Designing an antibody Fv against barstar

The target is barstar, the barnase inhibitor, from Actinomadura: MTSLPPWLTLTSDPVRAAVDGHACRTRAALFHEAARALGFPDYFGHNWDAFLDCLRDLDRPVLTVARADELLAEEDPRDLAILLEILAERDVPTTLATASERMPGLRTRLAAALPSPER

Our starting Fv, numbered sequentially along each chain, is: VH: QVQLQESGAELMKPGASVKLSCKTSGYTGKFYIIEWLKQRPGHGLEWVGEILPRFGTTKYNEKFKGRATFTADTSSNMAYMQLSSLTTEDSAIYYCARVAFETKGPGYYWGQGTSVTVSS VL: DIVMTQSPSSLSVSAGEKVTLSCKSSQSLSWGNGKNHFLAWYQQKPGQAPKLLIYGASTRFSGVPDRFTGSGSGTDFTLTISSVQAEDLAVYYCQNLLYSPYTFGAGTKLELK

Modelled complex:
Amino acid sequence: MTSLPPWLTLTSDPVRAAVDGHACRTRAALFHEAARALGFPDYFGHNWDAFLDCLRDLDRPVLTVARADELLAEEDPRDLAILLEILAERDVPTTLATASERMPGLRTRLAAALPSPER
Amino acid sequence: QVQLQESGAELMKPGASVKLSCKTSGYTGKFYIIEWLKQRPGHGLEWVGEILPRFGTTKYNEKFKGRATFTADTSSNMAYMQLSSLTTEDSAIYYCARVAFETKGPGYYWGQGTSVTVSS
Amino acid sequence: DIVMTQSPSSLSVSAGEKVTLSCKSSQSLSWGNGKNHFLAWYQQKPGQAPKLLIYGASTRFSGVPDRFTGSGSGTDFTLTISSVQAEDLAVYYCQNLLYSPYTFGAGTKLELK
């Protein structure tokens, strides 16, 4: 199992989440929920470029996701890779939470989405 | 309209290296993946690997490990594949394809293909 | 690597017939709560690059005629063409999009009689 980057935490403990992965199964839904939860401005363009820019403008944003195994679950798996790269670039401490029985699936998705350490 | 234009046909000797290019146009987003695919006559399609140009992140098919190298220049919307230590088994059509994440649903766009012929 | 097995390797049918193409993966292409299946179907006409038909096992790509239907789950997937037309002459490929390497099946060649 690849070690997690320092900005990323996985847990099966109950959390007070900003967003629910079940409500963020698509890219469009994630943009809507993240904008609400993180307080993006009304002119947020609902695309990855705008998401990256809005995170840059926030003061020390953090992200906690419940049912995180469902996050972007209806999208190409590489959409999750883009999200993780953005969170890493903006140094956003991120907690991904899900039930113990769903944690192996979440870890598999993250292993596929996180950058290869060799490059 | 998103369009991918690949470089022209290549005639190569065994042991040489080739660098193929893929230019994308007709879009403004920065979050996309360029996939490289190989198709030999009589064989199906083979995924060589991919690059996420915004971050420089790459993944390679193990069959091409150490021989294939992907690079990109986001300012010119160019992506490149270098394939070294060529053999006749590398004779194929090589495609670049763009997977876009800036619109509803996946955007999948393919180049026209670049023929590479390796002969002694 | 996930092995993708397509059958039949070739098929000859009359215009207007319904055809069903099979694609089987060596591992499940489902994840999450089992509703997500990362399998794509492509059409490749002679002398052309492949074109995406179906993604997510069952979702038609923009502009694809509704005679093309993808279905299946887990390891067993099908592409159905409800009424084959002359322009459907092509090789059809399935692709695993869940885990790299993103492998393709060997293809099914569709011919009209």

The structures here are models, and every effect on binding is a prediction from them, never a measurement.

We begin with VH F31→D, VL F38→L and VL Y99→N. VH F31 rests against the target's W48, D49, L52, I82 and I86, VL F38 against its D76 and P77, and VL Y99 against its T108. With these mutations on the binder, predicted binding falls sharply from the start. No reliable pose emerges. An aspartate on a largely hydrophobic patch, beside an acid, is one plausible cause.

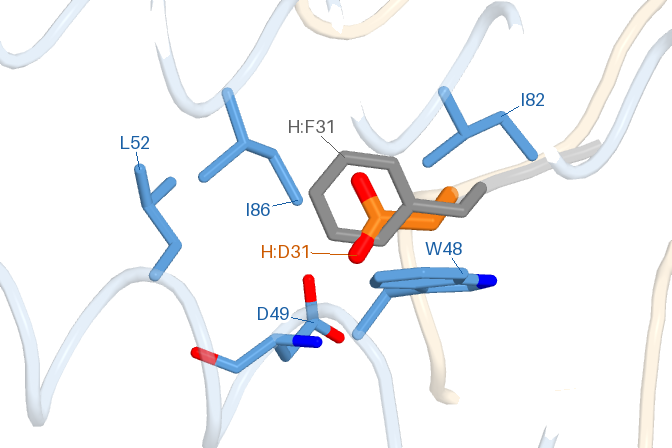
VH F31→D near the target's W48, D49, L52, I82 and I86, with the old side chain gray, the new one orange and target residues blue. These views use one predicted model apiece and draw its polar contacts as dashes; the description keeps to bonds found in a majority of the models.

Next come VH T28→Q, VH F31→Q and VL Y102→G. VH T28 has no lasting contact, VH F31 covers that same patch, and VL Y102 grazes the target's R78. The modeled association deteriorates badly, and again the pose is uncertain. Glutamine may be too polar for the patch, though the other mutations could be responsible.

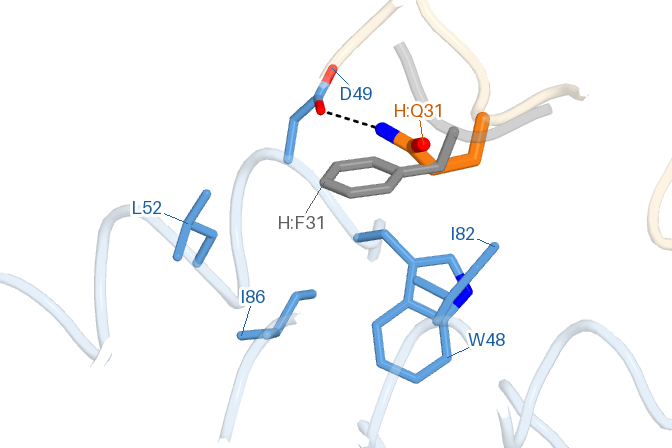
VH F31→Q with the target's W48, D49, L52, I82 and I86.

Now take VH P106→I, at a CDR-H3 proline with no steady hold on the target. In predicted binding, this is a large improvement over the start, and it becomes our working design. The isoleucine makes no steady contact either, but VH F101 and G105 now reach the target's R27, and VH T103 hydrogen-bonds to the backbone of its H46. Removing proline's constraint probably lets the loop settle differently.

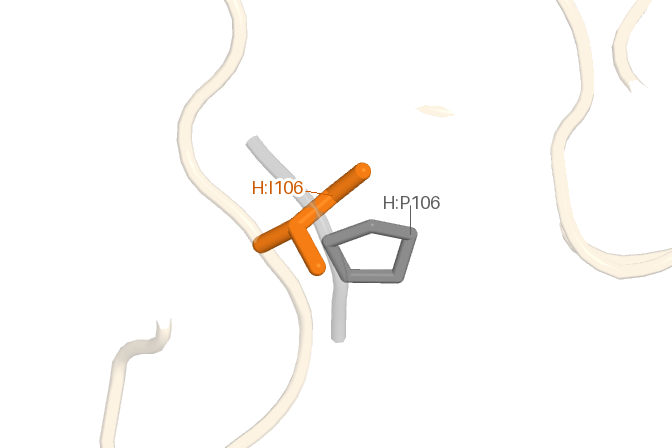
VH P106→I, with no target residue near enough to draw.

The binder is then changed by VH E35→G, L52→F and T103→R. VH E35 forms a salt bridge with the target's R78, VH L52 brushes its I82, and VH T103 holds the H46 backbone. What follows is a severe predicted impairment, with no dependable pose. Taking away R78's acidic partner is a reasonable suspect, but is not tested alone.

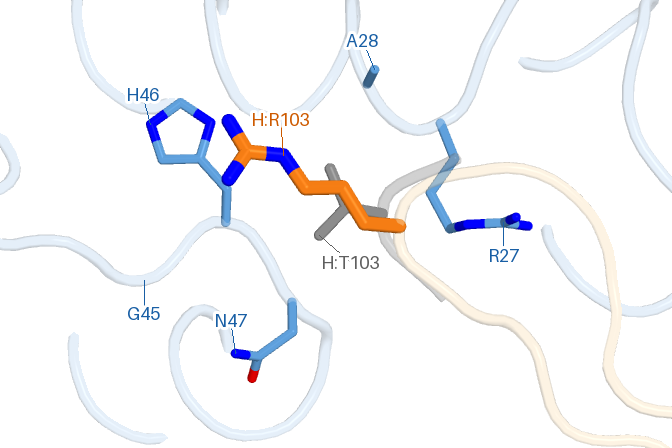
VH T103→R with the target's R27, H46 and N47.

The next variant combines VH G29→D, VL K35→N and VL F38→L. VH G29 just reaches the target's D49, VL K35 skims its R25 and E74, and VL F38 lies along E74 through P77. Computed binding is down from the working design. The new aspartate sits near D49, where repulsion is likely, and the leucine keeps only P77. VH R54 also loses its salt bridge to the target's E89.

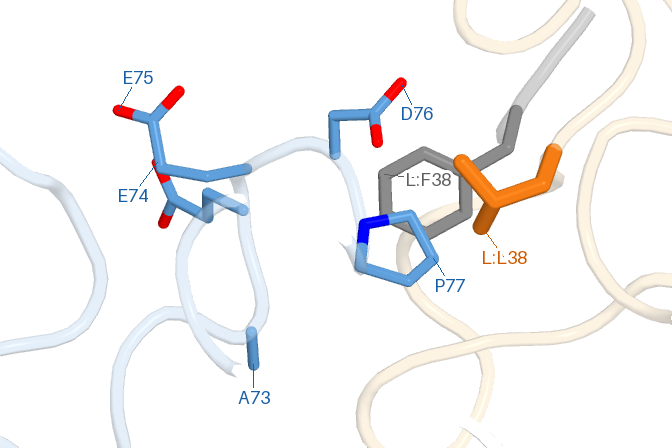
VL F38→L beside the target's A73 through P77.

Consider VH F31→M, F55→Q and I106→L. VH F31 sits on the patch around the target's W48, VH F55 lies against its E85, I86 and E89, and VH I106 has no regular partner. The predicted association deteriorates greatly, and no pose can be trusted. Losing both rings may remove too much packing, although we cannot separate the effects.

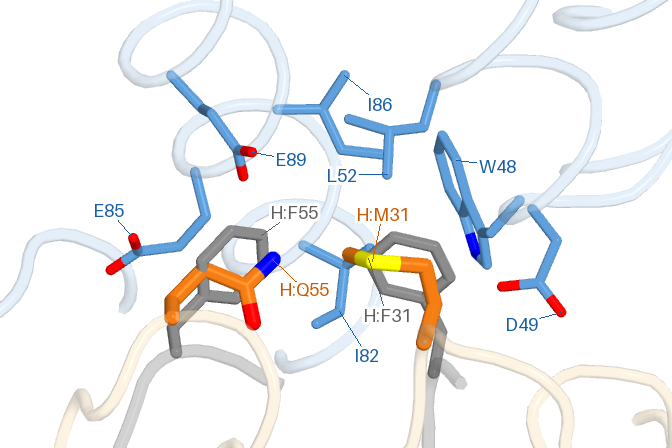
VH F31→M and F55→Q with the target's W48, L52, I82, E85, I86 and E89.

VL F38→Y adds a hydroxyl to the ring lying along the target's E74 through P77. In modeled binding, it is a long step backward from the working design. The tyrosine hydrogen-bonds to the target's R109 but keeps only P77 of the old contacts, while neighboring VL W31 loses P77. In these surroundings, the new bond apparently does not repay the lost packing.

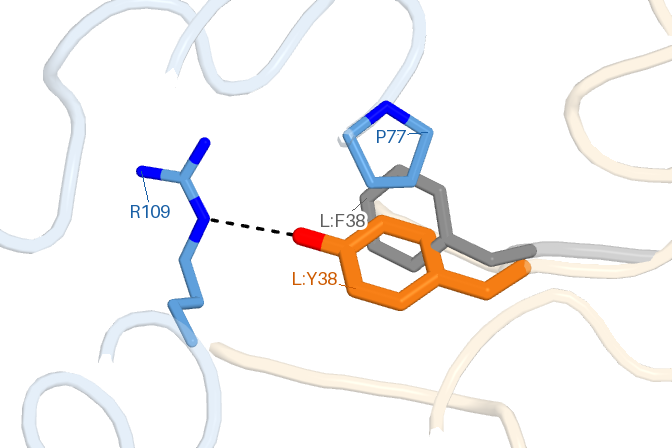
VL F38→Y with the target's P77 and R109, the old binder overlaid on the new pose.

We now make VH K30→R, VH T103→D and VL W31→A. The backbone of VH K30 bonds to the target's D49, VH T103 bonds to its H46 backbone, and VL W31 leans on its A73, P77 and R109. The predicted result is enhanced binding, and this becomes the working design. The pose shifts. VH R30 forms salt bridges with D49 and D53, VH D103 lightly touches R27, and VL A31 retains R109. Better charge pairing and a less bulky CDR-L1 could both contribute.

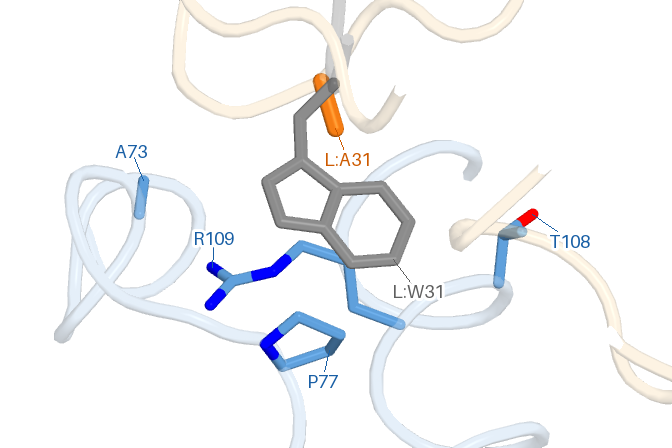
VL W31→A with the target's A73, P77, T108 and R109.

VH K104→P replaces a CDR-H3 lysine that makes no consistent contact. With it on the binder, predicted binding drops steeply. The proline only grazes the target's R27, so contacts explain little. As at VH 106, proline may restrict the shape this loop needs.

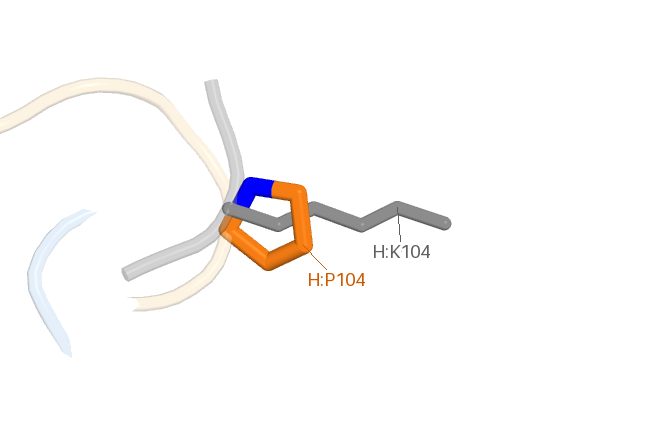
VH K104→P, with no target residue within drawing range.

VH I33→R changes a side chain resting against the target's R78. The computed association deteriorates markedly. The arginine still touches R78, putting positive charge against positive charge, and VH F101 loses the target's W48. Repulsion is the likely explanation.

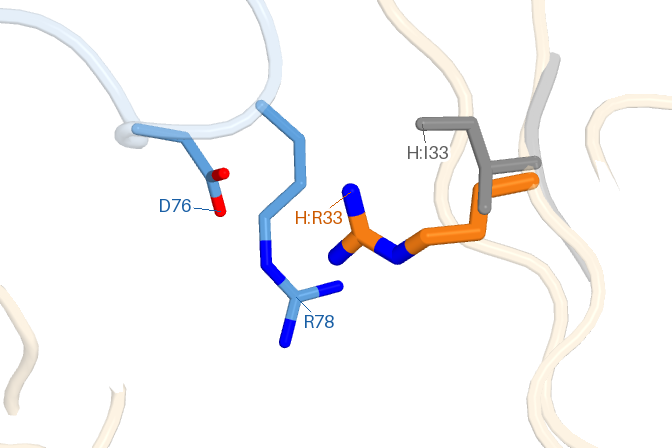
VH I33→R beside the target's D76 and R78.

Next we try VH F101→R, VL Y99→L and VL Y102→Q. VH F101 nestles among the target's R27, W48, R78, D79 and I82, VL Y99 meets its T108, and VL Y102 skims P77, R78 and A112. For predicted binding, this is a major step backward. The arginine forms salt bridges with E75 and D79, but gives up W48, R78 and I82 and approaches the like-charged R27. The leucine keeps T108, and the glutamine finds no steady partner. New salt bridges seem a poor trade for the ring's packing.

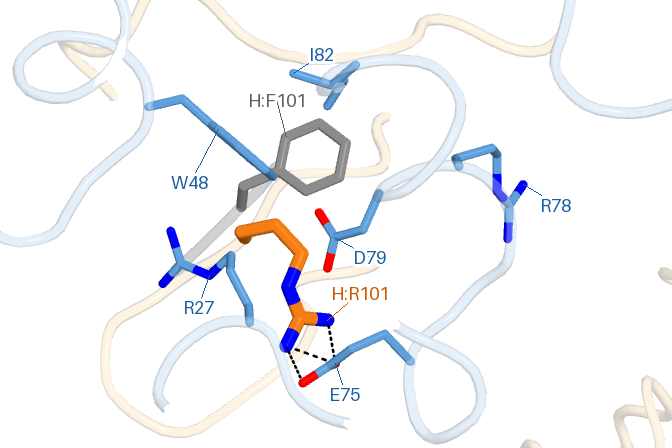
VH F101→R among the target's R27, W48, E75, R78, D79 and I82.

The binder then takes VH R30→Y, VH D103→Q and VL A31→E. VH R30 pairs with the target's D49 and D53, VH D103 brushes its R27, and VL A31 touches its R109. What follows in the model is strongly impaired binding. The tyrosine stays on D49 but cannot form salt bridges, the glutamine still brushes R27, and the glutamate lies against G105 and R109. The VH R54 bridge to E89 also goes, so lost charge pairing plausibly contributes.

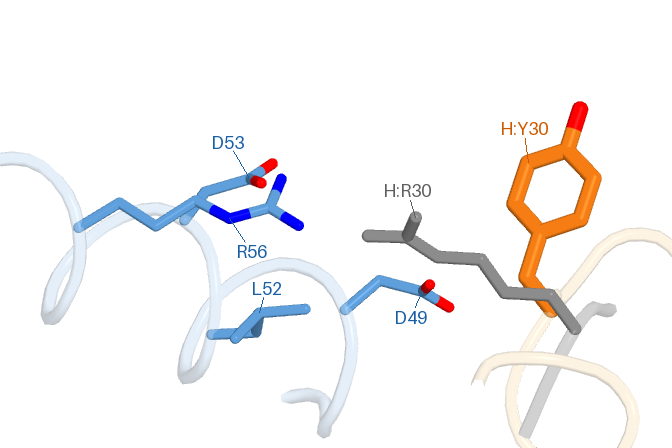
VH R30→Y with the target's D49, L52, D53 and R56.

Now take VH F31→V, VL F38→Y and VL S100→P. VH F31 covers the target's W48, D49, L52, I82 and I86, VL F38 now contacts its A73, P77 and R109, and VL S100 barely reaches A112. Predicted binding goes up, and all three mutations enter the working design. The valine keeps W48, D49 and I82 and adds a backbone hydrogen bond to D49, though VH R30 loses its bridge there. The tyrosine bonds to the A73 backbone, and the proline settles against A112.

Notice that this tyrosine fared poorly before. Removing the bulky VL W31 may have made room for it, or its companion mutations may be covering its cost.

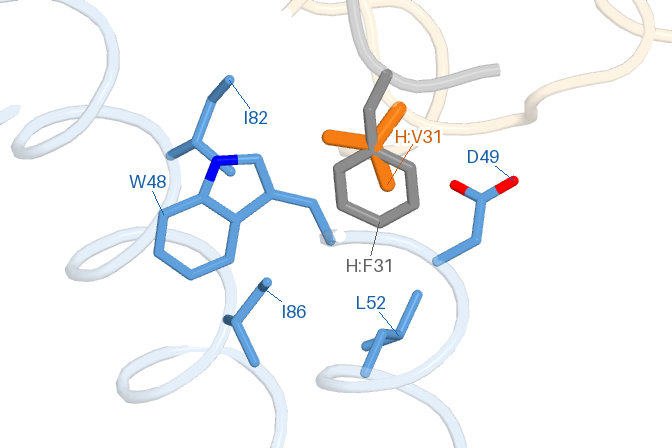
VH F31→V with the target's W48, D49, L52, I82 and I86.

Another variant brings VH F101→N, VL N36→H and VL Y38→Q. VH F101 spans the target's R27, W48, D76, R78, D79 and I82, VL N36 touches its A73 and E74, and VL Y38 holds A73 and P77. The predicted association deteriorates sharply. The asparagine keeps only R27 and W48. The histidine bonds to the A73 backbone, while the glutamine retains just P77. Again, losing the broad ring at VH 101 looks costly.

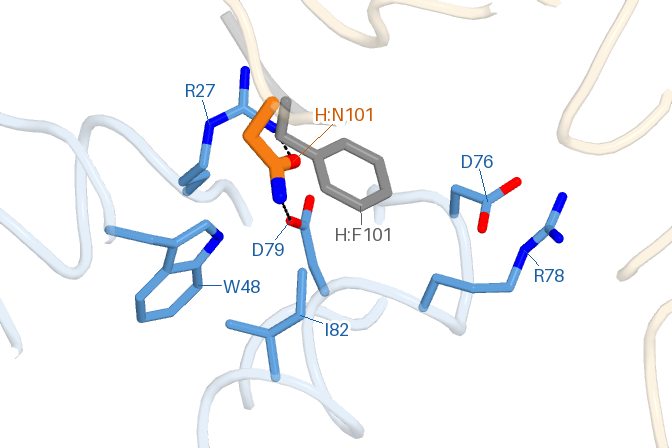
VH F101→N with the target's R27, W48, D76, R78, D79 and I82.

VL L98→Y alters a residue resting on the target's T108. In computed binding, it is neither a gain nor a loss, so we keep the leucine. The tyrosine also rests on T108. VL Y99 gains T108 and VL Y102 bonds to the A112 backbone, but VL A31 loses R109, and these changes may cancel.

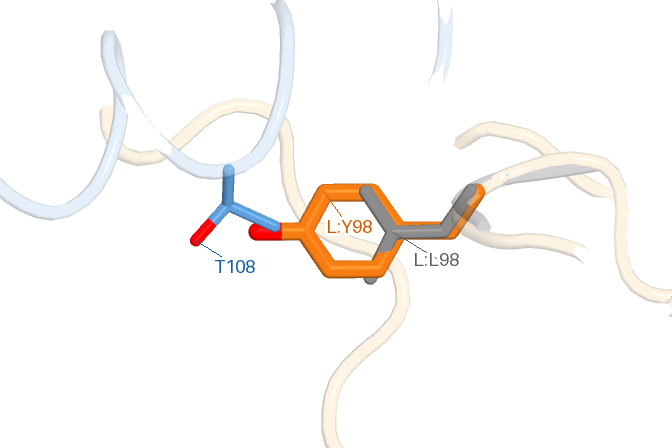
VL L98→Y beside the target's T108.

The binder is next changed by VH I33→V, VH R54→G and VL Y38→I. VH I33 contacts the target's R78 and I82. VH R54 lies on the target's L52, near R56, and pairs with E89, while VL Y38 holds A73 and P77. A large predicted impairment follows. Neither valine nor glycine keeps a steady contact, and isoleucine retains only P77. The smaller side chains probably leave too much surface unmet.

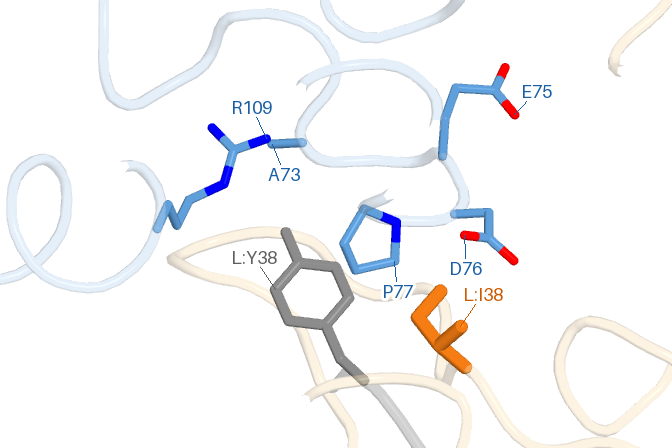
VL Y38→I with the target's A73, E75, D76, P77 and R109.

Consider VH V31→F, VH Y108→T and VL Y38→F. VH V31 meets the target's W48, D49 and I82, VH Y108 grazes its R78, and VL Y38 bonds to the A73 backbone. With these on the binder, predicted binding is down. The ring at VH 31 regains the target's L52 and I86, but VH F55 loses I86 and E89, and VH I33 loses I82. The hydrogen bonds from VH 31 and VL 38 disappear, and the threonine has no steady contact. The larger residue at VH 31 may crowd its neighbors, though this variant does not isolate that effect.

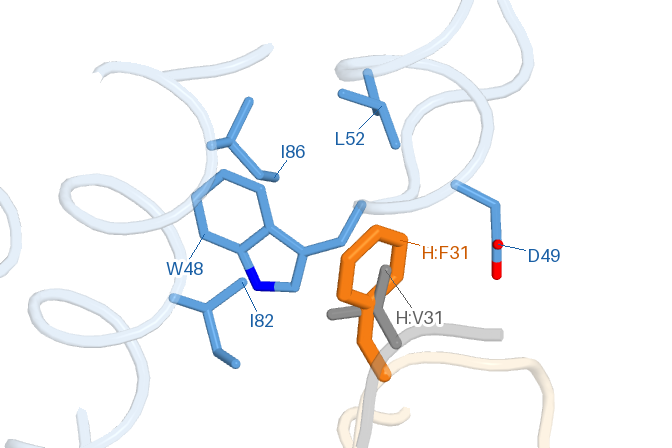
VH V31→F with the target's W48, D49, L52, I82 and I86.

The best design overall carries VH K30→R, F31→V, T103→D and P106→I, with VL W31→A, F38→Y and S100→P. It is predicted to bind far better than the start, with a confidently modeled interface.

Its sequence is: VH: QVQLQESGAELMKPGASVKLSCKTSGYTGRVYIIEWLKQRPGHGLEWVGEILPRFGTTKYNEKFKGRATFTADTSSNMAYMQLSSLTTEDSAIYYCARVAFEDKGIGYYWGQGTSVTVSS VL: DIVMTQSPSSLSVSAGEKVTLSCKSSQSLSAGNGKNHYLAWYQQKPGQAPKLLIYGASTRFSGVPDRFTGSGSGTDFTLTISSVQAEDLAVYYCQNLLYPPYTFGAGTKLELK

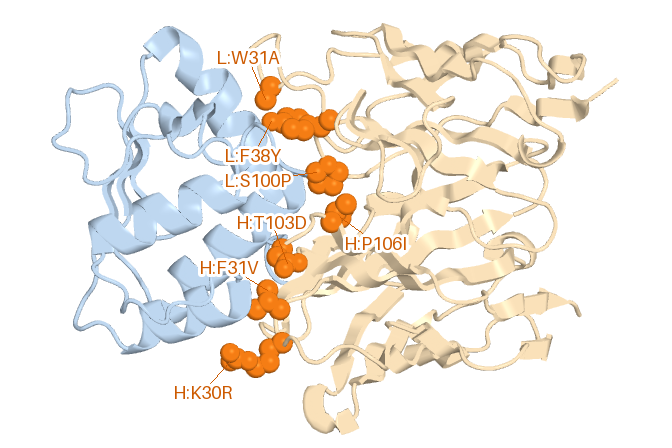
The final complex, with the target pale blue, the binder pale orange and side chains that differ from the start as orange spheres.

So what does this target want? The predictions favor hydrophobic cover around its W48, I82 and I86, with a compact valine at VH 31, isoleucine at VH 33, and phenylalanines at VH 55 and 101. They favor opposite charges around that patch: VH R30 for the target's D53, VH R54 for its E89, and VH E35 for its R78. On VL, they favor a small residue at 31 together with tyrosine at 38 against the target's A73 and P77, and proline at 100 against its A112, while 98 accepts leucine or tyrosine. Most of these preferences come from grouped mutations and remain tentative.

The clearest things to avoid are a positive charge at VH 33, next to the target's R78, and proline at VH 104 or 106. The predictions also discourage acids at VH 29 or 31, near the target's D49, and polar replacements for VH F101. At VL 38, any choice is best judged together with the residues around it.